Tuning a nanobody against a polymorphic toxin type 50 domain

Target, from a Bacillota protein containing this domain: MLTGDADKLLDEFAATGTKVSEYKERVDFGQCIGKFYNIKTGLYEETTMGMITYGKNGAHIIPSNPNVY

Starting nanobody (VHH): DVQLVESGGGLVQPGGSLRLSCAYSGSTSNLRIMDWYRQAPGKERELVAGIFLAGPGRADSTNYADSVKGRFTISRDSAKNTVYLQMNSLKPEDTAVYYCNAKAFTSSERTDYWGQGTQVTVSS

Computed backbone of the complex, before any changes:
């Protein structure tokens, strides 16, 4: 799903997105970060959007549907 | 390593105000969330207010426990590396030790740092 170095992406993009909840933000990384599964097409599709979740096991990047808020 | 120093606690009458400060120093580049917790005698530590430390040019995001919403305000002065808790309309039930907490993140770990706490007592 995620391609690339997660720590490098976090160094540059963490805390630059829009907060979705207390421990989540939605970030446009401006570059392809991997693929998400598109339920409508049935395909894994490239995306520049990701959700960053902040939990007890670190900050995790999940490639996300670019057409969902 | 991150060091947190709380200050500003004290004795205040009901309806009064206090401003708590939490100065943070050390290796702070990975800090993303700072919180105020409080613990009254015989009770569990509870989250009071939190602030998500936004990057340059973006506004920090804040959240509050229902019991303090509208009375307390968390804020940050990044030039002073300090987070504040402005406490207005204080009530006896706000009496507690208040702790500053800072959360640092990598892709695989969260590290929590805690201050030693500052006592707030609301009593006539």
């Amino acid at each position: 799903m995620l391609t690339g170095d997660a720590d490098k992406l976090l160094d540059e993009f963490a805390a630059t997105g829009t907060k979705v909840s207390e421990y989540k933000e939605r970030v446009d990384f401006g570059q392809c970060i991997g693929k998400f599964y598109n339920i409508k097409t049935g395909l894994y599709e490239e995306t520049t959007m990701g959700m960053i979740t902040y939990g007890k096991n670190g900050a995790h990047i999940i490639p996300s549907n670019p057409n969902v808020y | 390593d991150v060091q947190l120093v709380e200050s500003g606690g004290g004795l205040v009458q009901p309806g009064g105000s206090l401003r708590l400060s939490c100065a943070y120093s050390g290796s702070t580049s990975n800090l993303r969330i700072m919180d105020w917790y409080r613990q009254a005698p015989g009770k569990e530590r509870e989250l009071v207010a939190g602030i998500f430390l936004a990057g340059p040019g973006r506004a920090d995001s804040t959240n509050y426990a229902d019991s303090v919403k509208g009375r307390f305000t968390i804020s940050r002065d990044s030039a002073k590396n300090t987070v504040y808790l402005q406490m207005n309309s204080l009530k006896p039930e706000d009496t507690a030790v208040y702790y500053c907490n800072a959360k640092a993140f990598t892709s695989s770990e969260r590290t929590d740092y805690w201050g030693q706490g500052t006592q707030v007592t609301v009593s006539s």

The nanobody's CDR1, CDR2 and nearby framework meet the target's A14–T16 loop, K19, E22, Y23 and strand residue Y54. CDR3 lies along target Y54 to H60 and reaches the helix bearing A6 and D7. Numbering is sequential along each chain, with no antibody scheme applied.

Every structure and outcome here is a computed prediction, and none rests on a binding measurement. Each candidate makes one mutation in the running best, initially the starting nanobody, and the mutation is carried forward only if the candidate outperforms it.

1. What does F52I do in CDR2, where the phenylalanine rests against target A15, K19 and Y54? Prediction: The candidate underperforms in silico. It has no reliably modelled binding position, so its contacts are unknown. A shorter, branched side chain may be a poor substitute for the flat ring.

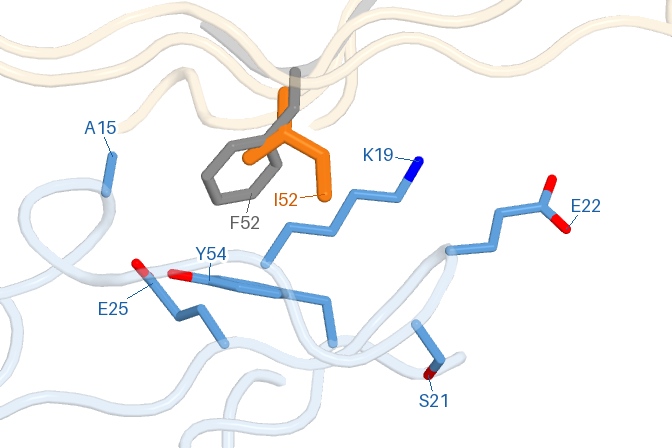
F52I near target A15, K19, E22, E25 and Y54, with the old side chain gray, the new one orange and target residues blue. Throughout, dashed lines are the polar contacts of just the one model drawn; the description keeps to bonds found in a majority of the models.

2. How does R58K fare, given that this CDR2 arginine touches target T16 and hydrogen-bonds to its backbone? Prediction: It outperforms the starting design in silico and becomes the running best. Lysine keeps the positive charge and the contact with T16 but drops the hydrogen bond. That bond seems dispensable, though the contacts do not explain the gain.

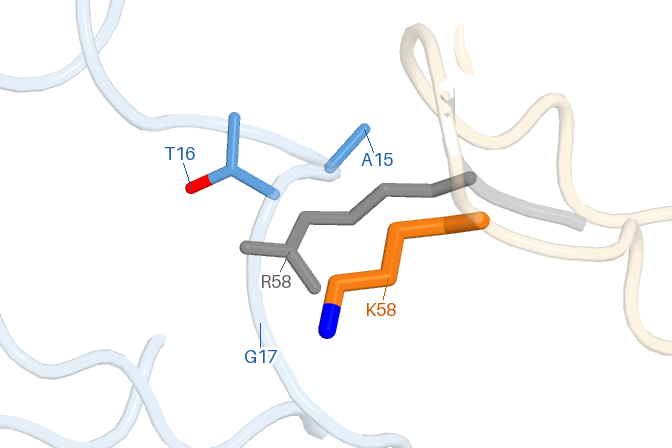
R58K beside target A15, T16 and G17.

3. Binder E109, in CDR3, only grazes target N57 and G58. What follows from E109S? Prediction: The candidate is about level with the running best and is set aside. Serine forms a backbone-to-backbone hydrogen bond with N57. Neither that bond nor the removal of the negative charge appears to matter much here.

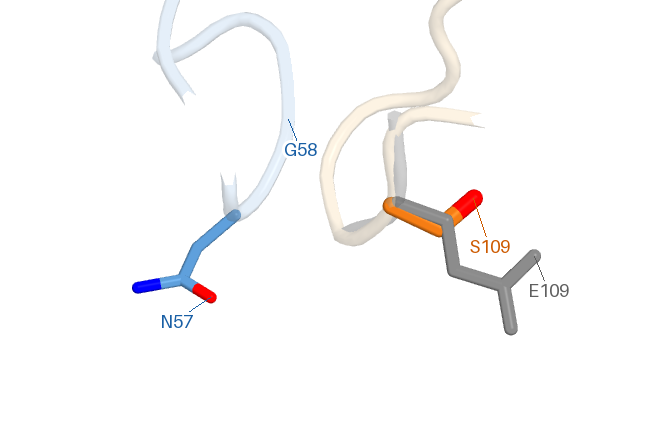
E109S with target N57 and G58.

4. Its neighbour S108 also just brushes target N57 and G58. What about S108P? Prediction: This one underperforms by a wide margin in silico, and the complex cannot be modelled with confidence. Proline restricts the backbone and lacks an amide hydrogen, so it may distort the stretch of CDR3 that carries T106 and S107.

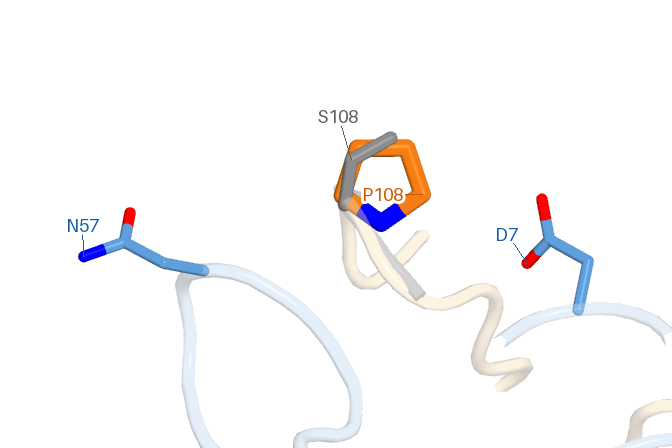
S108P near target D7 and N57.

5. What happens with S107I, where the CDR3 serine touches target A6 and hydrogen-bonds to D7 through both side chain and backbone? Prediction: The candidate underperforms heavily in silico. Isoleucine contacts target A6, D7 and L10 and makes a backbone hydrogen bond to H60, but the bonds to D7 vanish. Binder F52 also loses its contact with target A15, and binder N63 its packing against target E22. A small hydroxyl probably suits the aspartate better than hydrophobic bulk, which may shift the whole nanobody.

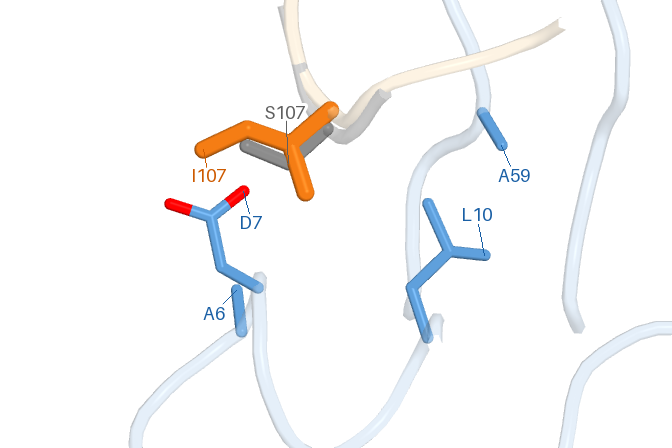
S107I among target A6, D7, L10 and A59.

6. In CDR1, R32 lies against target A14 and Y54. How does R32S compare? Prediction: In silico it underperforms the running best by far. Serine still meets Y54 but no longer reaches A14. The long arginine side chain likely covers surface between the target's loop and strand that serine leaves open.

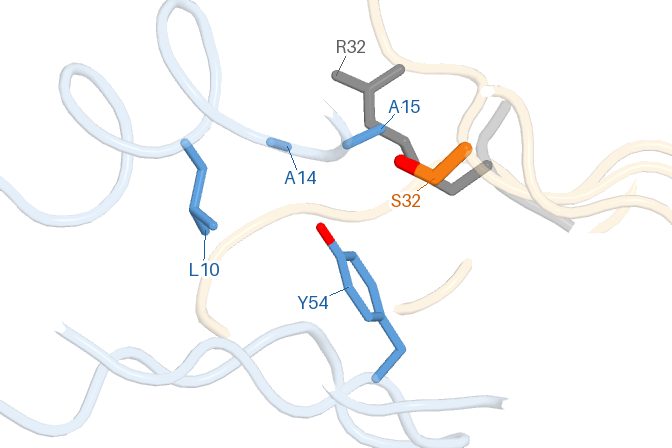
R32S with target L10, A14, A15 and Y54.

7. What does F52M make of the binder phenylalanine's place against target A15, K19 and Y54? Prediction: The candidate underperforms in silico. Methionine keeps Y54 and picks up target E25 but gives up A15 and K19, while binder N63 loses its hydrogen bond to target E22. A flexible chain seems not to fill this space as the ring does.

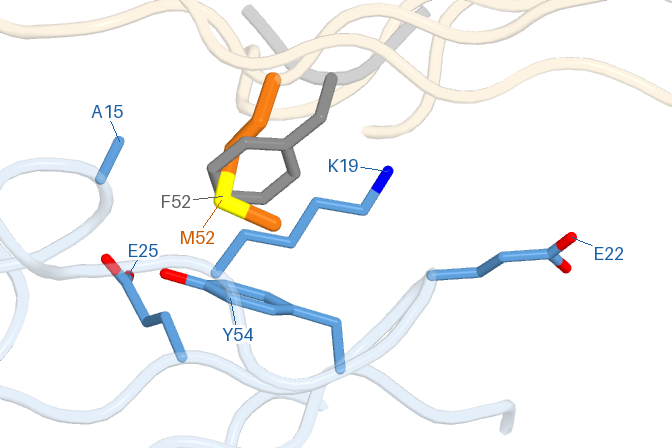
F52M amid target A15, K19, E22, E25 and Y54.

8. Binder M34, in CDR1, has no lasting contact with the target. What is the effect of M34V? Prediction: Performance is essentially unchanged, and methionine stays. Valine makes no steady contact either, although binder R32 loses touch with target A14. This position usually faces a nanobody's core, where either hydrophobic residue may serve.

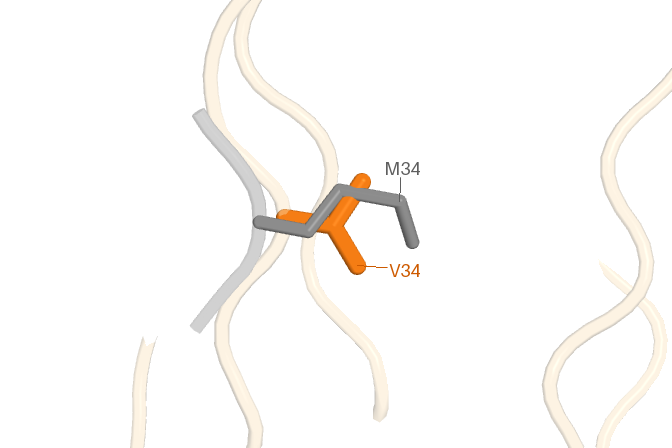
M34V, with no target residue close enough to be drawn.

9. What comes of I33K, replacing a CDR1 isoleucine that leans on target Y23? Prediction: The result is roughly a tie, so the mutation is not kept. Lysine touches target E22 and Y23, forming a salt bridge with the first and a hydrogen bond with the second, while binder F105 loses target A59. That loss, or the cost of taking charged groups out of water, may offset the new bonds.

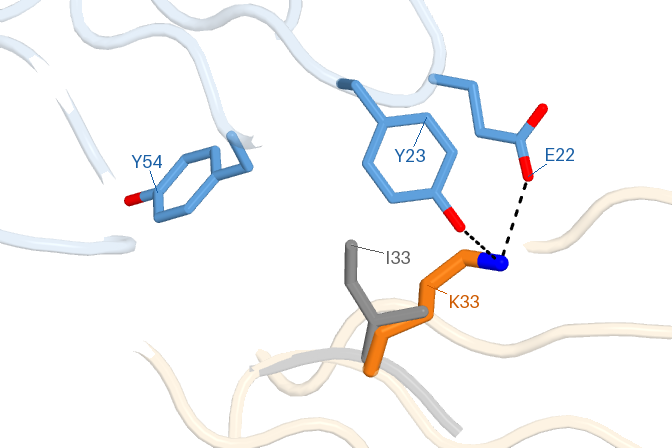
I33K beside target E22, Y23 and Y54.

10. How does F52L behave where the binder's ring spans target A15, K19 and Y54? Prediction: It underperforms severely in silico. Leucine retains only Y54. With isoleucine and methionine also falling short, hydrophobicity alone looks insufficient, and the aromatic ring's breadth and shape are probably what count.

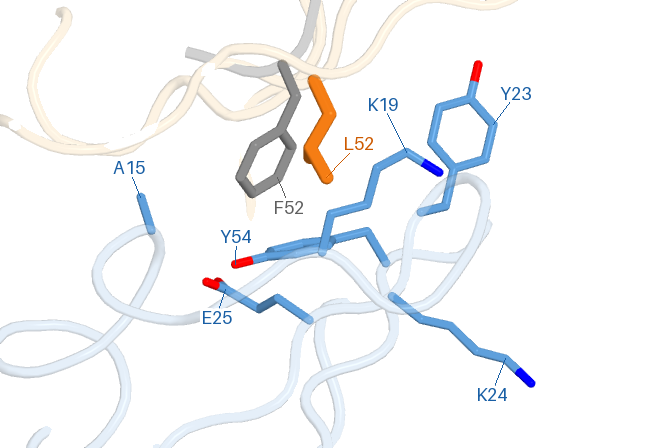
F52L near target A15, K19, Y23, K24, E25 and Y54.

11. Binder R32 contacts target A14 and Y54. What does R32K change? Prediction: The candidate underperforms the running best in silico. Lysine has the same charge and touches the same residues, so the contacts do not account for the drop. Arginine's flat guanidinium group may fit a little more closely in this version of the interface.

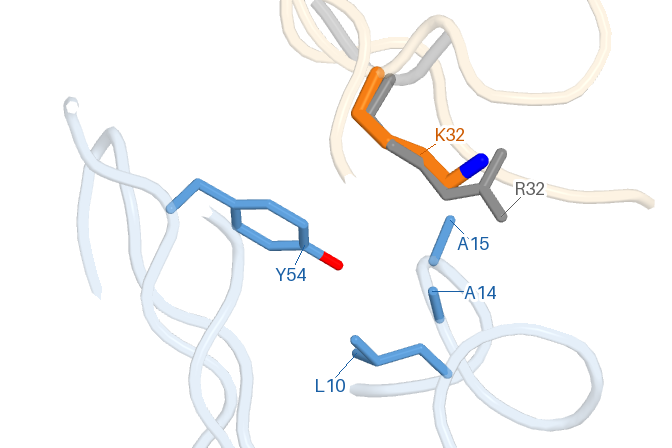
R32K with target L10, A14, A15 and Y54.

12. In CDR3, R110 sits against target K56. What is the outcome of R110E? Prediction: The candidate underperforms by a large margin in silico. Glutamate stays against K56 and forms a salt bridge with it, but binder N63 loses its packing with target E22, and binder S107 with target A6. These distant losses suggest a shift in the nanobody's position that an exposed charge pair cannot repay.

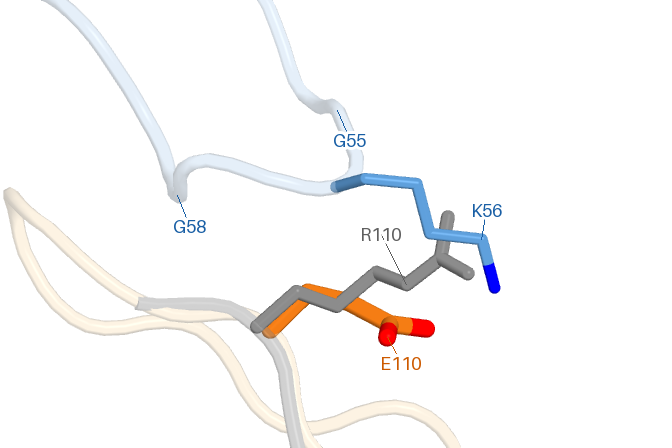
R110E beside target G55, K56 and G58.

13. And R110Y, which puts an aromatic ring where the binder's arginine meets target K56? Prediction: It greatly underperforms in silico, with no trustworthy arrangement of the complex. Since both an acidic and an aromatic replacement do badly, arginine's reach or charge may help hold CDR3 in place.

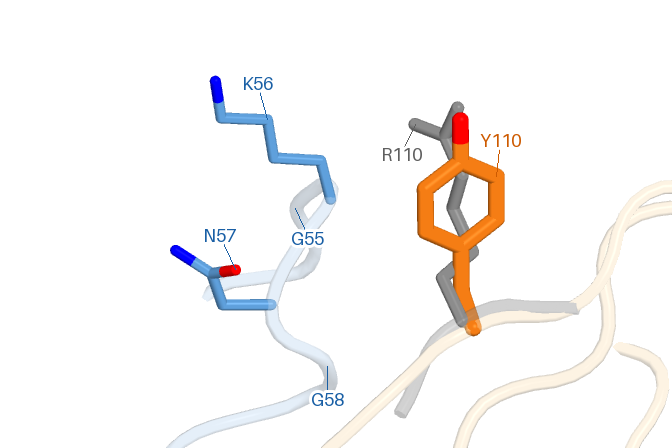
R110Y near target G55, K56, N57 and G58.

14. Binder D35, at the end of CDR1, makes no steady contact with the target. Where does D35G lead? Prediction: This candidate underperforms in silico. Glycine makes no such contact either, so the interface offers no direct explanation. Removing the side chain may loosen the support beneath the binding loops.

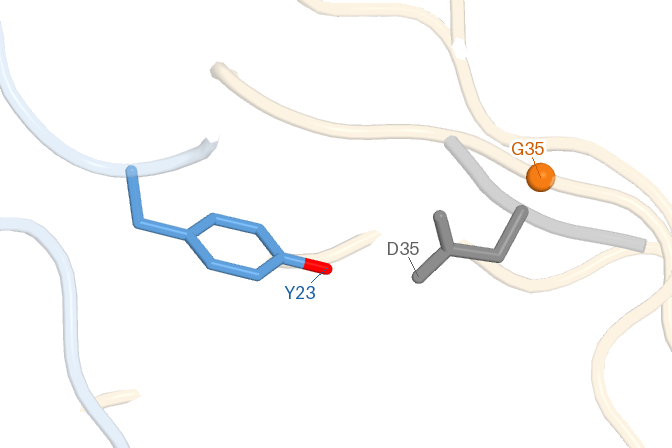
D35G with target Y23.

15. What does F105L do to a CDR3 residue that lies across target Y54, G58 and A59? Prediction: The candidate underperforms sharply in silico, and its placement on the target is uncertain. Glycine and alanine leave the target's backbone exposed, and a flat ring probably covers that surface and the adjacent tyrosine better than leucine can.

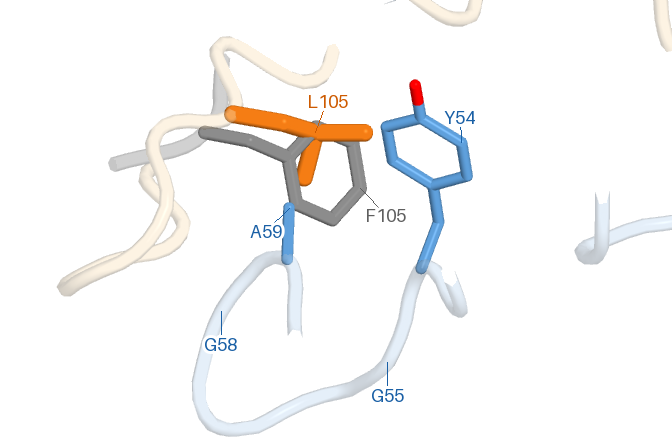
F105L laid onto the earlier design's pose, with target Y54, G55, G58 and A59.

16. Binder G55, in CDR2, shares a backbone hydrogen bond with target A15. How does G55A turn out? Prediction: It outperforms the running best in silico and takes its place, joining R58K. Alanine preserves the hydrogen bond and adds contact with target A15 and T16. The methyl group likely fills a small gap and may also steady the loop.

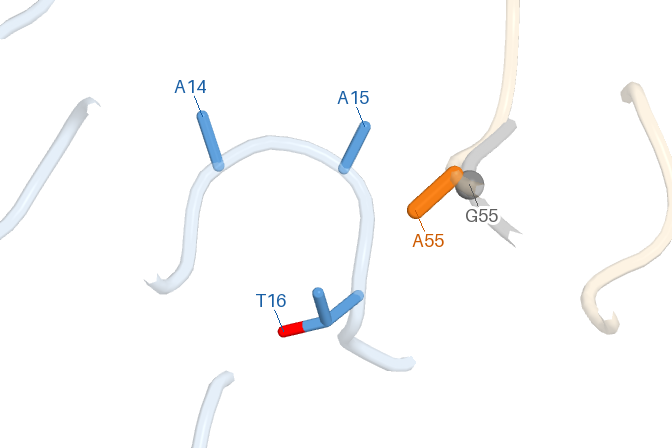
Binder G55A beside target A14, A15 and T16.

17. Next door, binder A54 makes only glancing contact with target A15. What results from A54W? Prediction: The candidate outperforms in silico and becomes the running best, with R58K and G55A retained. Tryptophan spreads over target A15, G17, K19 and E25. Binder K58 gains a hydrogen bond to the backbone of target G17, and binder N63 gains one to target Y23, though binder F52 loses target K19. The broad indole probably covers surface that alanine could not reach, including the nonpolar stems of the lysine and glutamate.

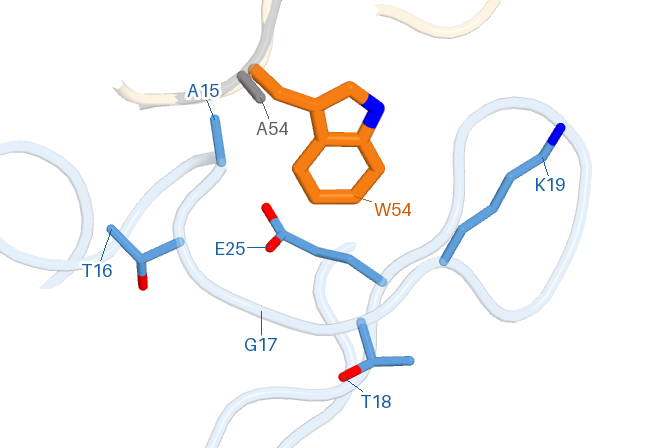
Binder A54W among target A15, T16, G17, T18, K19 and E25.

18. In CDR3, T106 pairs its backbone with that of target A59. What about T106N? Prediction: The two designs perform about equally, and threonine stays. Asparagine makes the same backbone hydrogen bond, which presumably explains why exchanging these polar side chains has little effect.

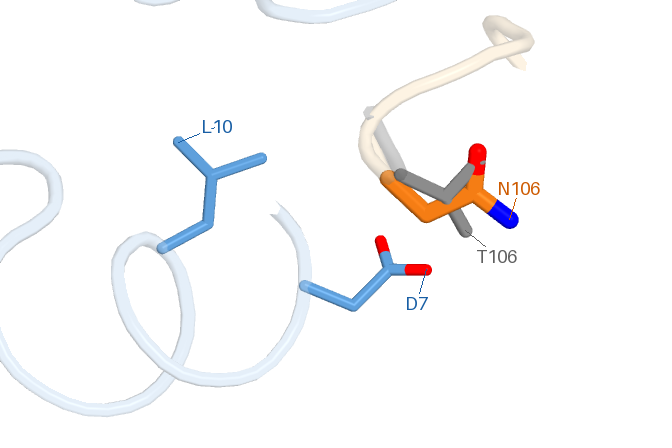
T106N near target D7 and L10.

19. With CDR2 remodelled, binder R32 now touches target A15 and Y54. What does R32K do in this setting? Prediction: It comes out about even with the running best and is not adopted. Lysine contacts target A14, A15 and Y54. The same mutation underperformed in candidate 11, so its cost seems to depend on the surroundings, and the added CDR2 contacts may make the difference between these long, basic residues less important.

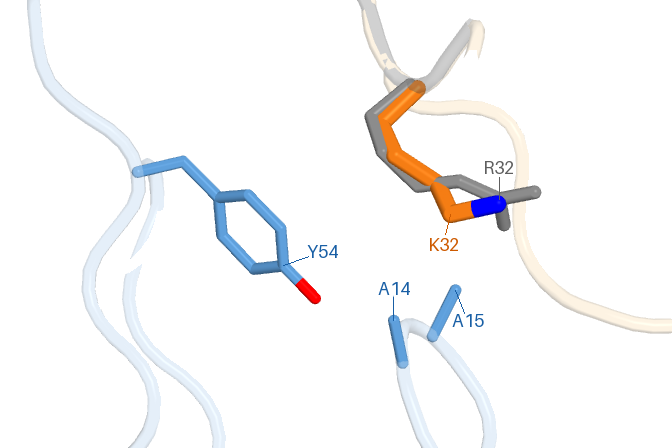
R32K beside target A14, A15 and Y54.

The best design overall is candidate 17, which carries R58K, G55A and A54W. It far outperforms the starting nanobody in silico, and its interface is predicted with confidence.

Final sequence: DVQLVESGGGLVQPGGSLRLSCAYSGSTSNLRIMDWYRQAPGKERELVAGIFLWAPGKADSTNYADSVKGRFTISRDSAKNTVYLQMNSLKPEDTAVYYCNAKAFTSSERTDYWGQGTQVTVSS

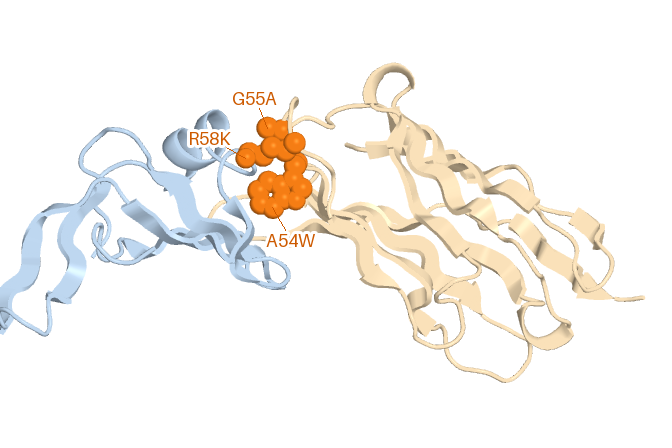
The whole final complex, with the target pale blue, the binder pale orange and side chains that differ from the start as orange spheres.

What does this target want from a binder? The predictions favor phenylalanine at binder positions 52 and 105, both against target Y54, and a long, basic side chain at binder 32. In CDR2 they favor tryptophan at 54 to cover target A15, G17, K19 and E25, alanine at 55 to sit close to target T16 while bonding to the backbone of A15, and lysine over arginine at 58. In CDR3 they favor serine at 107 for hydrogen bonds to target D7 and arginine at 110 beside target K56. Binder T106 pairs with target A59 through its backbone, and binder N63, never itself mutated, hydrogen-bonds to target E22 and Y23.

The substitutions tried at binder 33, 34, 106 and 109 make little predicted difference. The predictions argue against aliphatic replacements for either phenylalanine, serine at binder 32, glycine at 35, hydrophobic bulk at 107, proline at 108, and glutamate or tyrosine at 110. Neither new salt bridge brings a computed gain, and the modelled interface benefits more from covering the target's surface around A15 while leaving the existing anchors in place.